How can a small helical protein cover a hydrophobic patch while accommodating the charges around it? This site on a bacterial putative pterin-4-alpha-carbinolamine dehydratase poses that problem to a 66-residue minibinder. All structures and outcomes here are computed, and none comes from an assay.

Target: MNPLDVHTIQQSLENLEGWSYEDDQLRKQYQFGDFSEALAFIVRVGLEAEKESHHPELKNVYNRVEIRLNTHDVGDKVTEKDLRLAGKIDKILR

Starting binder: DSYAPLIQFLKKKYGPFMEKYKAEPDPAVRERALRNLKEVLELAKEQGASRKLVDYFESLIKFFEQ

Computed backbone of the complex, before any changes:
């Protein structure tokens, strides 16, 4: 499994709402109506990460969540695993 | 247990949340918490998540139902 180049990443991001590429990571921020809704989303992300055997970096302050994705095994760079998980996470909120 | 990091993260978040709720109970907060916890409990069971995670969600539901 190899790191993706920037052009491939940027092209893939055209199909992912609200994800950016920065600092060798895919990043997306979320704001929920309250803390309980943020936690429910976090649980669903955690459950999806276990299904994919691929885990994000996750930050939460009250009703806000930030997800950051890259792949540790290739030196903390973005891979296809990160893009796939980002797509799965987007589906949680539809 | 691959769910242990998730359980630990959730305990750090739900612990303070439960203390705040005890200090100032709010029926709307209770209703949203229960709805969300019951939904994620069912997702965890469907996916075959660890018994420890399922038990933890059940304990949170019992807390808010009392």
């Amino acid at each position: 499994m190899n790191p993706l180049d920037v052009h491939t990443i940027q092209q893939s991001l055209e199909n992912l709402e609200g994800w950016s590429y920065e600092d060798d990571q895919l990043r997306k921020q979320y704001q929920f109506g309250d803390f309980s809704e943020a936690l429910a989303f976090i649980v669903r992300v955690g459950l999806e990460a276990e299904k994919e055997s691929h885990h994000p970096e996750l930050k939460n302050v009250y009703n806000r969540v930030e997800i950051r994705l890259n792949t540790h095994d290739v030196g903390d760079k973005v891979t296809e695993k990160d893009l796939r998980l980002a797509g799965k996470i987007d589906k949680i909120l539809r | 247990d691959s769910y242990a990091p998730l359980i630990q993260f959730l305990k750090k978040k739900y612990g303070p949340f439960m203390e705040k709720y005890k200090a100032e109970p709010d029926p709307a907060v209770r209703e949203r918490a229960l709805r969300n916890l019951k939904e994620v409990l069912e997702l965890a069971k469907e996916q075959g998540a660890s018994r420890k995670l399922v038990d933890y969600f059940e304990s949170l539901i019992k807390f808010f139902e009392q």

Each variant makes one or more swaps in the parent sequence, the best binder so far, and is compared with it.

## Variant 1: L43G

How does predicted affinity change with L43G, in helix 2?

Result: It falls sharply. Binder Leu43 rests against target Arg44, whereas glycine only grazes target Leu47. Glycine may also destabilize the helix. The parent sequence stays.

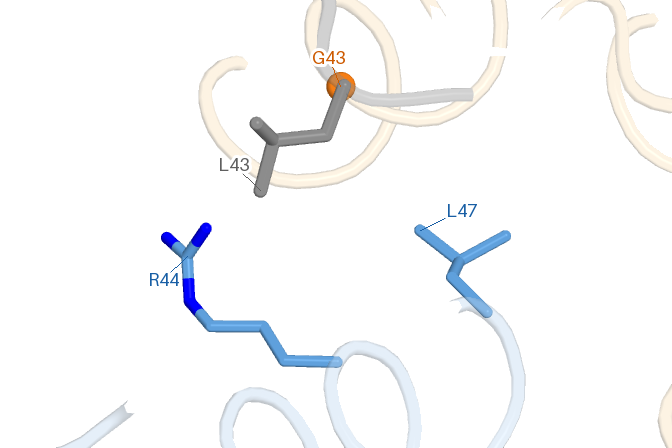
L43G near target Arg44 and Leu47, with the old side chain gray, the new one orange and target residues blue. Here and below, any dashes link polar atoms that lie close in one sampled model; the description keeps to bonds found in a majority of the models.

## Variant 2: Y3K

Does Y3K, in helix 1, compromise predicted binding?

Result: Yes, severely. Binder Tyr3 lies against target Glu50, but lysine finds no lasting partner despite its complementary charge. Hydrogen bonds to target Leu47, Glu50 and Asn60 also disappear, suggesting that the ring helps seat the binder.

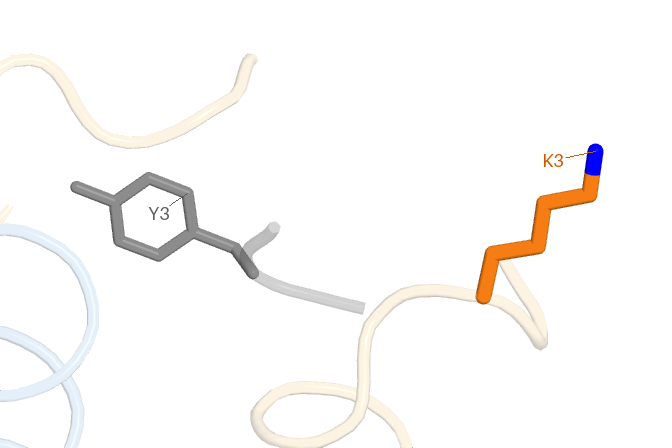
Y3K, with the old binder overlaid on the new pose and no target residue close enough to draw.

## Variant 3: Y14M

Is modelled binding preserved, improved or reduced by Y14M, in helix 1?

Result: Improved. Both side chains contact target Leu39, but flexible methionine may fit better. Binder Leu10 replaces Lys13 against that leucine, and binder Arg35 and Asn36 engage target Glu37, although one hydrogen bond to target Asn60 is lost. Y14M joins the parent sequence.

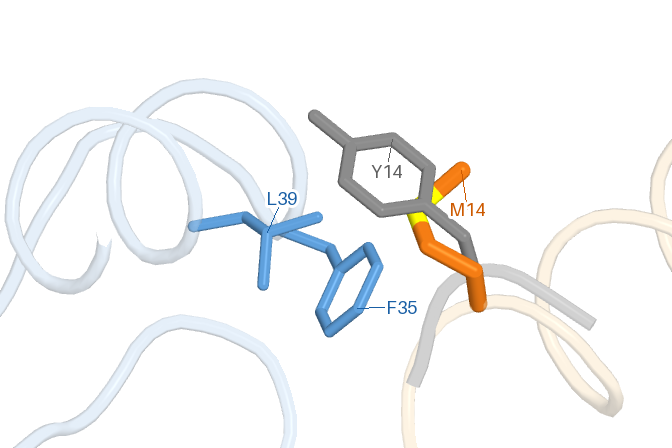
Y14M beside target Phe35 and Leu39.

## Variant 4: S2H/L6H/R32H

Does S2H/L6H/R32H, spanning the opening loop and helices 1 and 2, tend to improve or spoil predicted binding?

Result: It spoils it badly, and the binder cannot be placed reliably. In the starting design, these positions meet target Glu50, Gly46 and Asp34, respectively. No single histidine can be blamed.

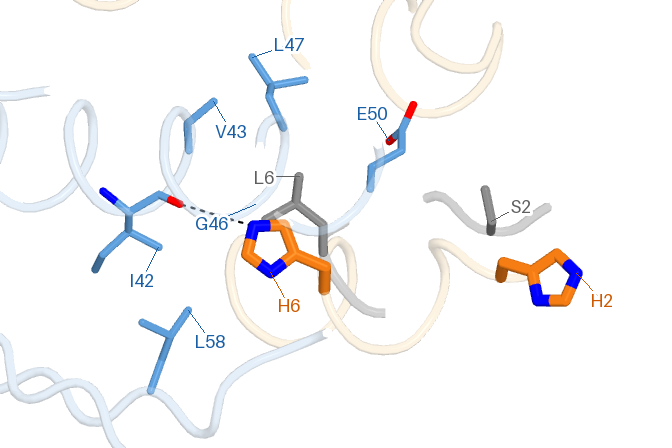
S2H/L6H with target Ile42, Val43, Gly46, Leu47, Glu50 and Leu58.

## Variant 5: K12E

Does K12E, in helix 1, weaken the modelled interaction?

Result: No, it is essentially unaffected. Neither residue holds a target contact, which probably makes the charge reversal tolerable. The swap is not kept.

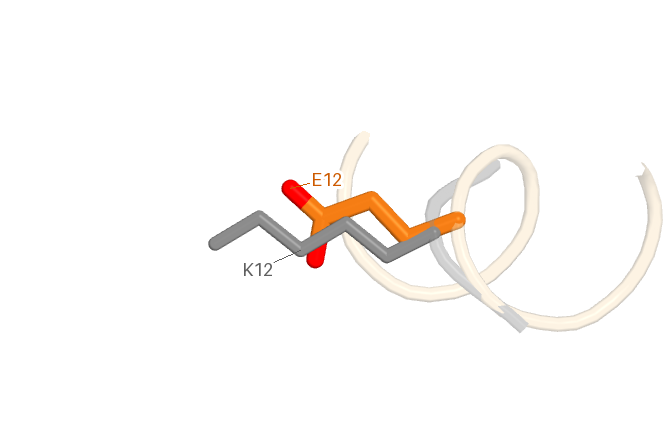
K12E, with no target residue in drawing range.

## Variant 6: M14I

Is M14I, in helix 1, a help, a hindrance or neither for predicted binding?

Result: A hindrance. Isoleucine still meets target Leu39, and binder Ala44 gains contact with target Leu47, so the contacts do not explain the decline. A branched side chain may fit less comfortably than methionine.

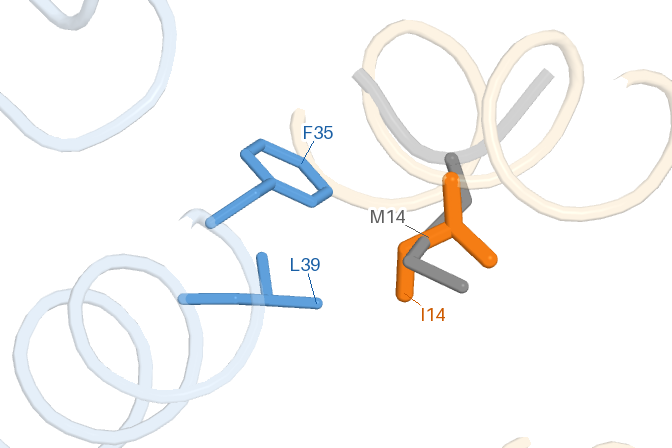
M14I beside target Phe35 and Leu39.

## Variant 7: L53V

What happens to predicted affinity with L53V, in helix 3?

Result: It drops steeply. Binder Leu53 only brushes target Leu47. Valine loses that touch, and binder Asn36 loses its hydrogen bond to target Ser36. These modest changes suggest an additional cost, perhaps in the binder's own core.

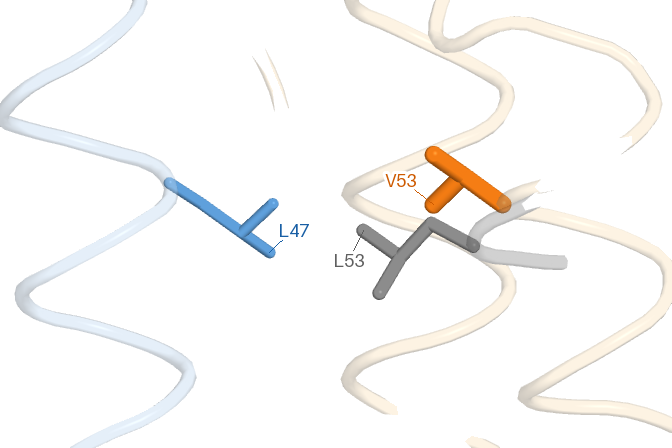
L53V near target Leu47.

## Variant 8: F9L

Does F9L, in helix 1, compromise computed binding?

Result: Yes. Binder Phe9 sits against target Ile42, which the smaller leucine scarcely reaches. A regained hydrogen bond from binder Lys13 to target Asn60 apparently cannot make up for the lost hydrophobic packing.

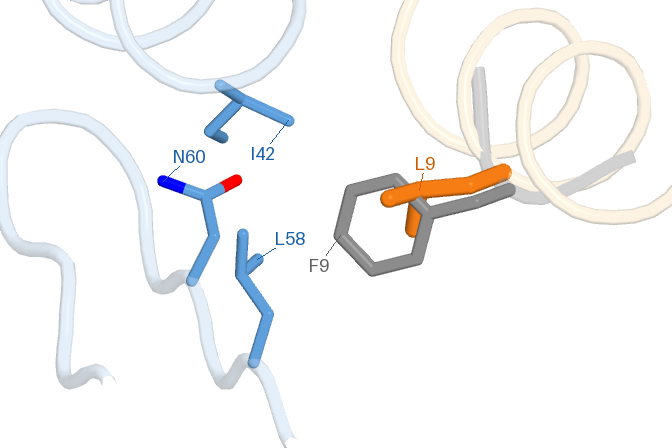
F9L with target Ile42, Leu58 and Asn60.

## Variant 9: Q8E

Is predicted binding preserved, improved or reduced after Q8E, in helix 1?

Result: Preserved. Neither glutamine nor glutamate engages the target consistently, and the parent sequence keeps Gln8.

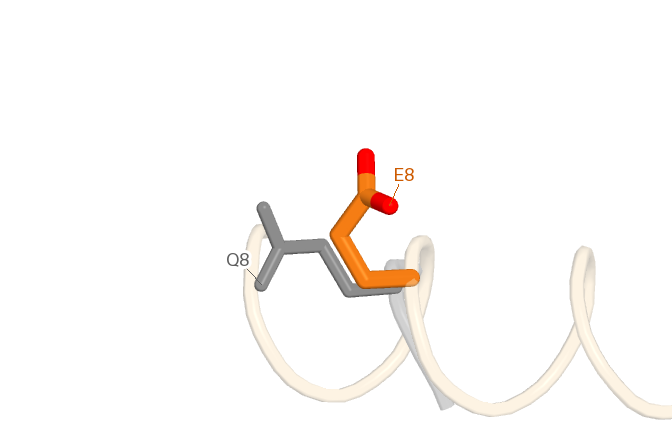
Q8E, with no target residue near enough to show.

## Variant 10: L6M/F9E/R32A

Is L6M/F9E/R32A, across helices 1 and 2, expected to improve or spoil binding?

Result: To spoil it considerably. Binder Met6 spreads over target Val43, Gly46 and Leu47, but binder Glu9 abandons target Ile42, and alanine cannot keep the salt bridge to target Asp34. Links to target Glu37 also vanish. The losses plausibly outweigh the new packing, though the swaps' effects are entangled.

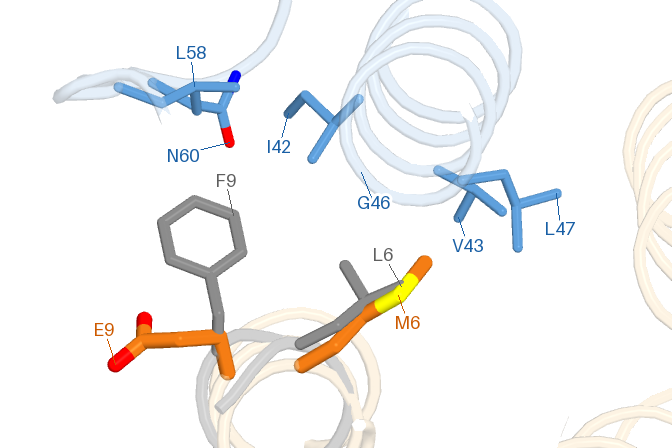
L6M/F9E with target Ile42, Val43, Gly46, Leu47, Leu58 and Asn60.

## Variant 11: F17I

Does F17I, in helix 1, weaken the predicted interaction?

Result: Yes, greatly. Both residues contact target Phe35, so the difference may lie in the quality of the fit, with a flat aromatic ring suiting that partner better than a branched chain.

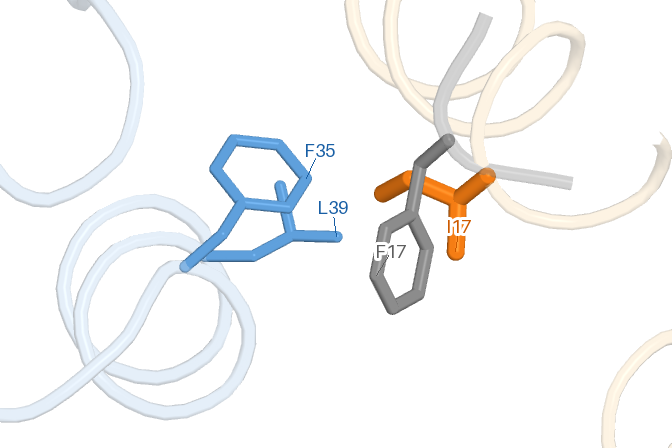
F17I beside target Phe35 and Leu39.

## Variant 12: A28E/L43A/Q47R

What is the verdict on A28E/L43A/Q47R, all in helix 2, for modelled binding?

Result: A help. Binder Arg47 forms a salt bridge with target Glu48 that glutamine cannot, despite lying near positive target Lys51. Binder Ala43 only skims target Arg44 and Leu47, and binder Glu28 has no regular target partner. The new bridge may drive the gain, but no variant isolates it. All three swaps are carried forward.

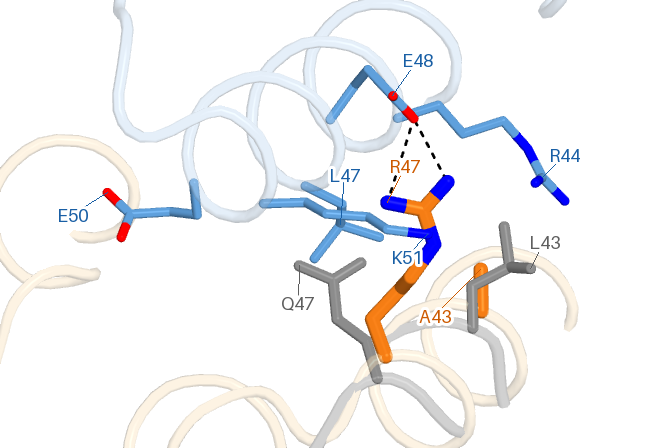
L43A/Q47R with target Arg44, Leu47, Glu48, Glu50 and Lys51.

## Variant 13: R32M

How does predicted affinity respond to R32M, in helix 2?

Result: It falls sharply. Neutral methionine forfeits the salt bridge from binder Arg32 to target Asp34, and binder Met14 slips off target Phe35, a contact gained in variant 12. Positive charge appears important here.

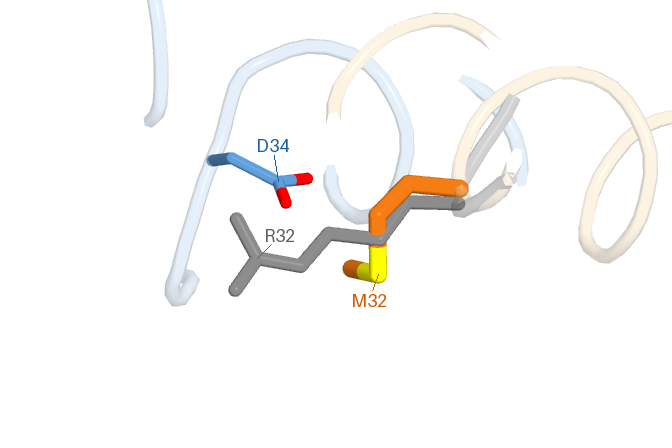
R32M near target Asp34.

## Variant 14: F17H

Does F17H, in helix 1, compromise modelled binding?

Result: Yes. Histidine keeps contact with target Phe35 and adds target Tyr62, while binder Tyr21 gains hydrogen bonds to the target backbone. These additions leave the decline unexplained. Histidine costs less than isoleucine, perhaps because it retains a ring, though a more polar one than phenylalanine's.

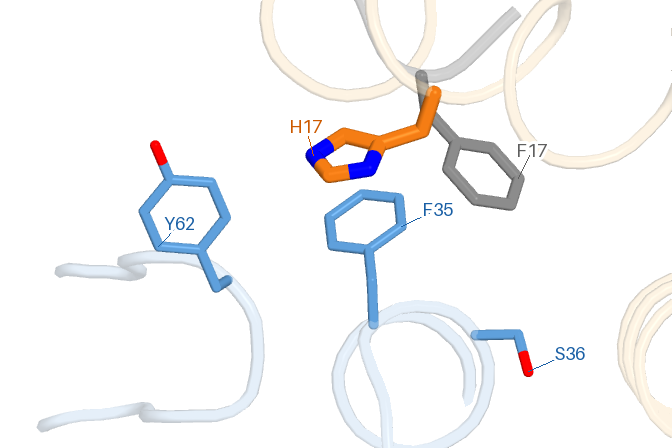
F17H with target Phe35, Ser36 and Tyr62.

## Variant 15: N36Y

Is computed binding preserved, improved or reduced following N36Y, in helix 2?

Result: Improved. Binder Asn36 touches target Ser36 and Ala40, and tyrosine extends that coverage to target Glu37. Binder Arg32 also gains packing against target Asp34 and a salt bridge with target Glu37. The broad ring probably fills this edge better, and it enters the parent sequence.

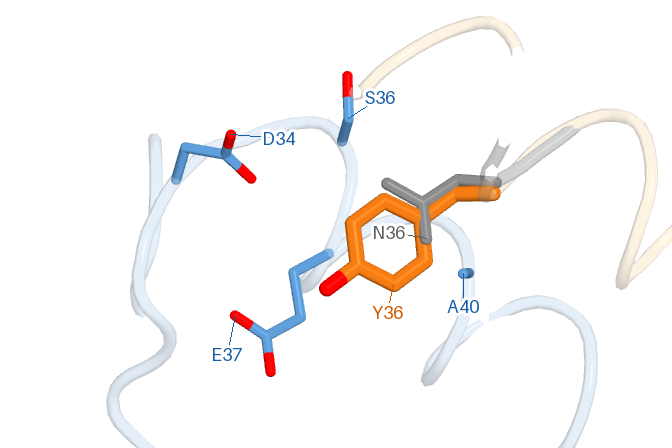
N36Y with target Asp34, Ser36, Glu37 and Ala40.

## Variant 16: L10H/A33G/A44L

Does L10H/A33G/A44L, across helices 1 and 2, tend to improve or spoil predicted binding?

Result: It spoils it severely, leaving no trustworthy arrangement of the complex. Binder Leu10 normally covers target Leu39 and Val43, a hydrophobic surface likely to disfavor histidine. Replacing the two lightly contacting alanines could also disturb helix 2, so the cause is unresolved.

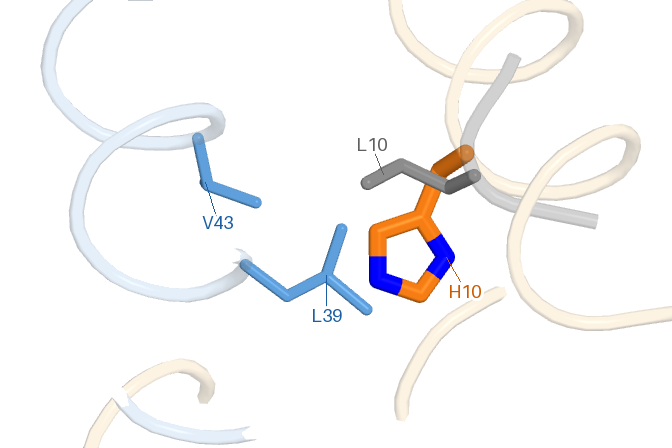
L10H with target Leu39 and Val43.

## Variant 17: Q8E

Does Q8E weaken the modelled interaction in the current parent sequence?

Result: No, it is about the same. This helix 1 position still makes no persistent target contact, and the swap is again left out.

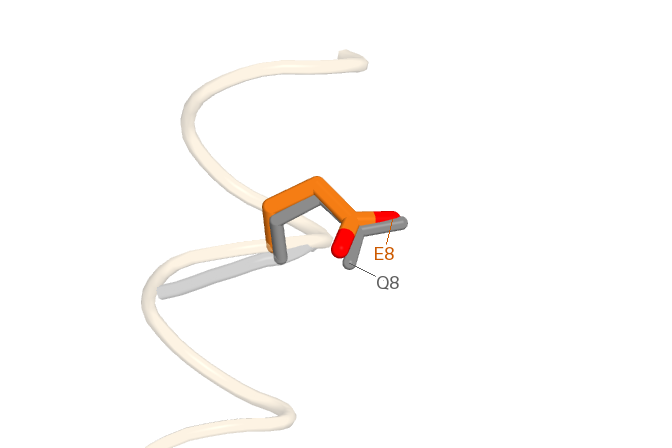
Q8E, with no target residue close enough to draw.

## Variant 18: M14L/Y36N/A43L

Does M14L/Y36N/A43L, across helices 1 and 2, help or hinder predicted binding?

Result: It hinders it greatly. Binder Leu14 keeps target Leu39 but misses target Phe35, binder Asn36 gives up target Glu37, and binder Leu10 leaves target Leu39. A salt bridge from binder Glu39 to target Arg44 seemingly cannot offset the combined loss of packing.

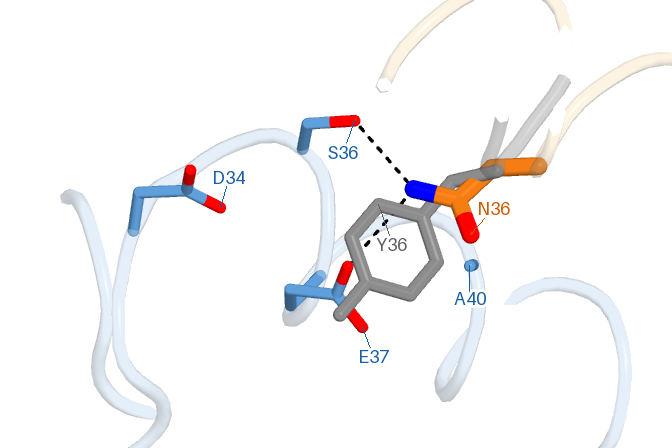
Y36N with target Asp34, Ser36, Glu37 and Ala40.

## Variant 19: M14Y/Y36N/R51K

How does predicted affinity change with M14Y/Y36N/R51K, one swap in each helix?

Result: It falls steeply. Binder Tyr14 lacks methionine's contact with target Phe35, and binder Asn36 and Arg32 no longer engage target Glu37. Binder position 51 has no stable target contact either way. Undoing two individually favorable swaps probably explains the fall.

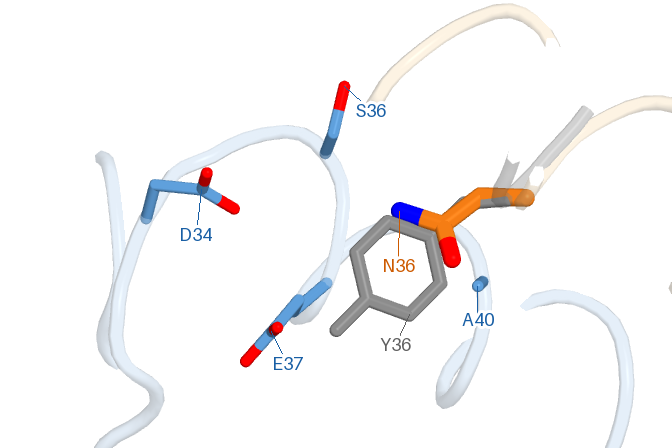
Y36N beside target Asp34, Ser36, Glu37 and Ala40.

## What does this target want from a binder?

The best design is variant 15, carrying Y14M/A28E/N36Y/L43A/Q47R. Its predicted binding is far better than the starting binder's, and its interface is modelled with confidence.

Final binder: DSYAPLIQFLKKKMGPFMEKYKAEPDPEVRERALRYLKEVLEAAKERGASRKLVDYFESLIKFFEQ

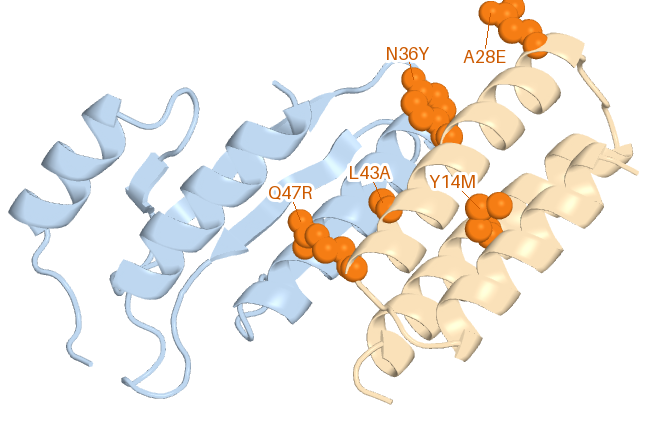
The final complex, with the target pale blue, the binder pale orange and side chains that differ from the start as orange spheres.

The predictions favor a hydrophobic face on binder helix 1: Phe9 against target Ile42, Leu10 over target Leu39 and Val43, flexible Met14 across target Phe35 and Leu39, and aromatic Phe17 against target Phe35. Binder Val40 and Phe57 complete the cover over target Val43.

Around that patch, they favor broad rings and positive charges. Binder Tyr3 lies against target Leu47 and Glu50, and binder Tyr36 spans target Ser36, Glu37 and Ala40. Binder Arg32 pairs with target Asp34 and Glu37. Binder Arg47 pairs with target Glu48, though its individual benefit is untested.

Binder positions 8 and 12 tolerate glutamate. The predictions discourage shrinking the aromatic contacts, putting polar side chains on the hydrophobic face, removing the charge of binder Arg32, placing glycine at binder position 43, or shortening binder Leu53, however slight its contact with the target appears.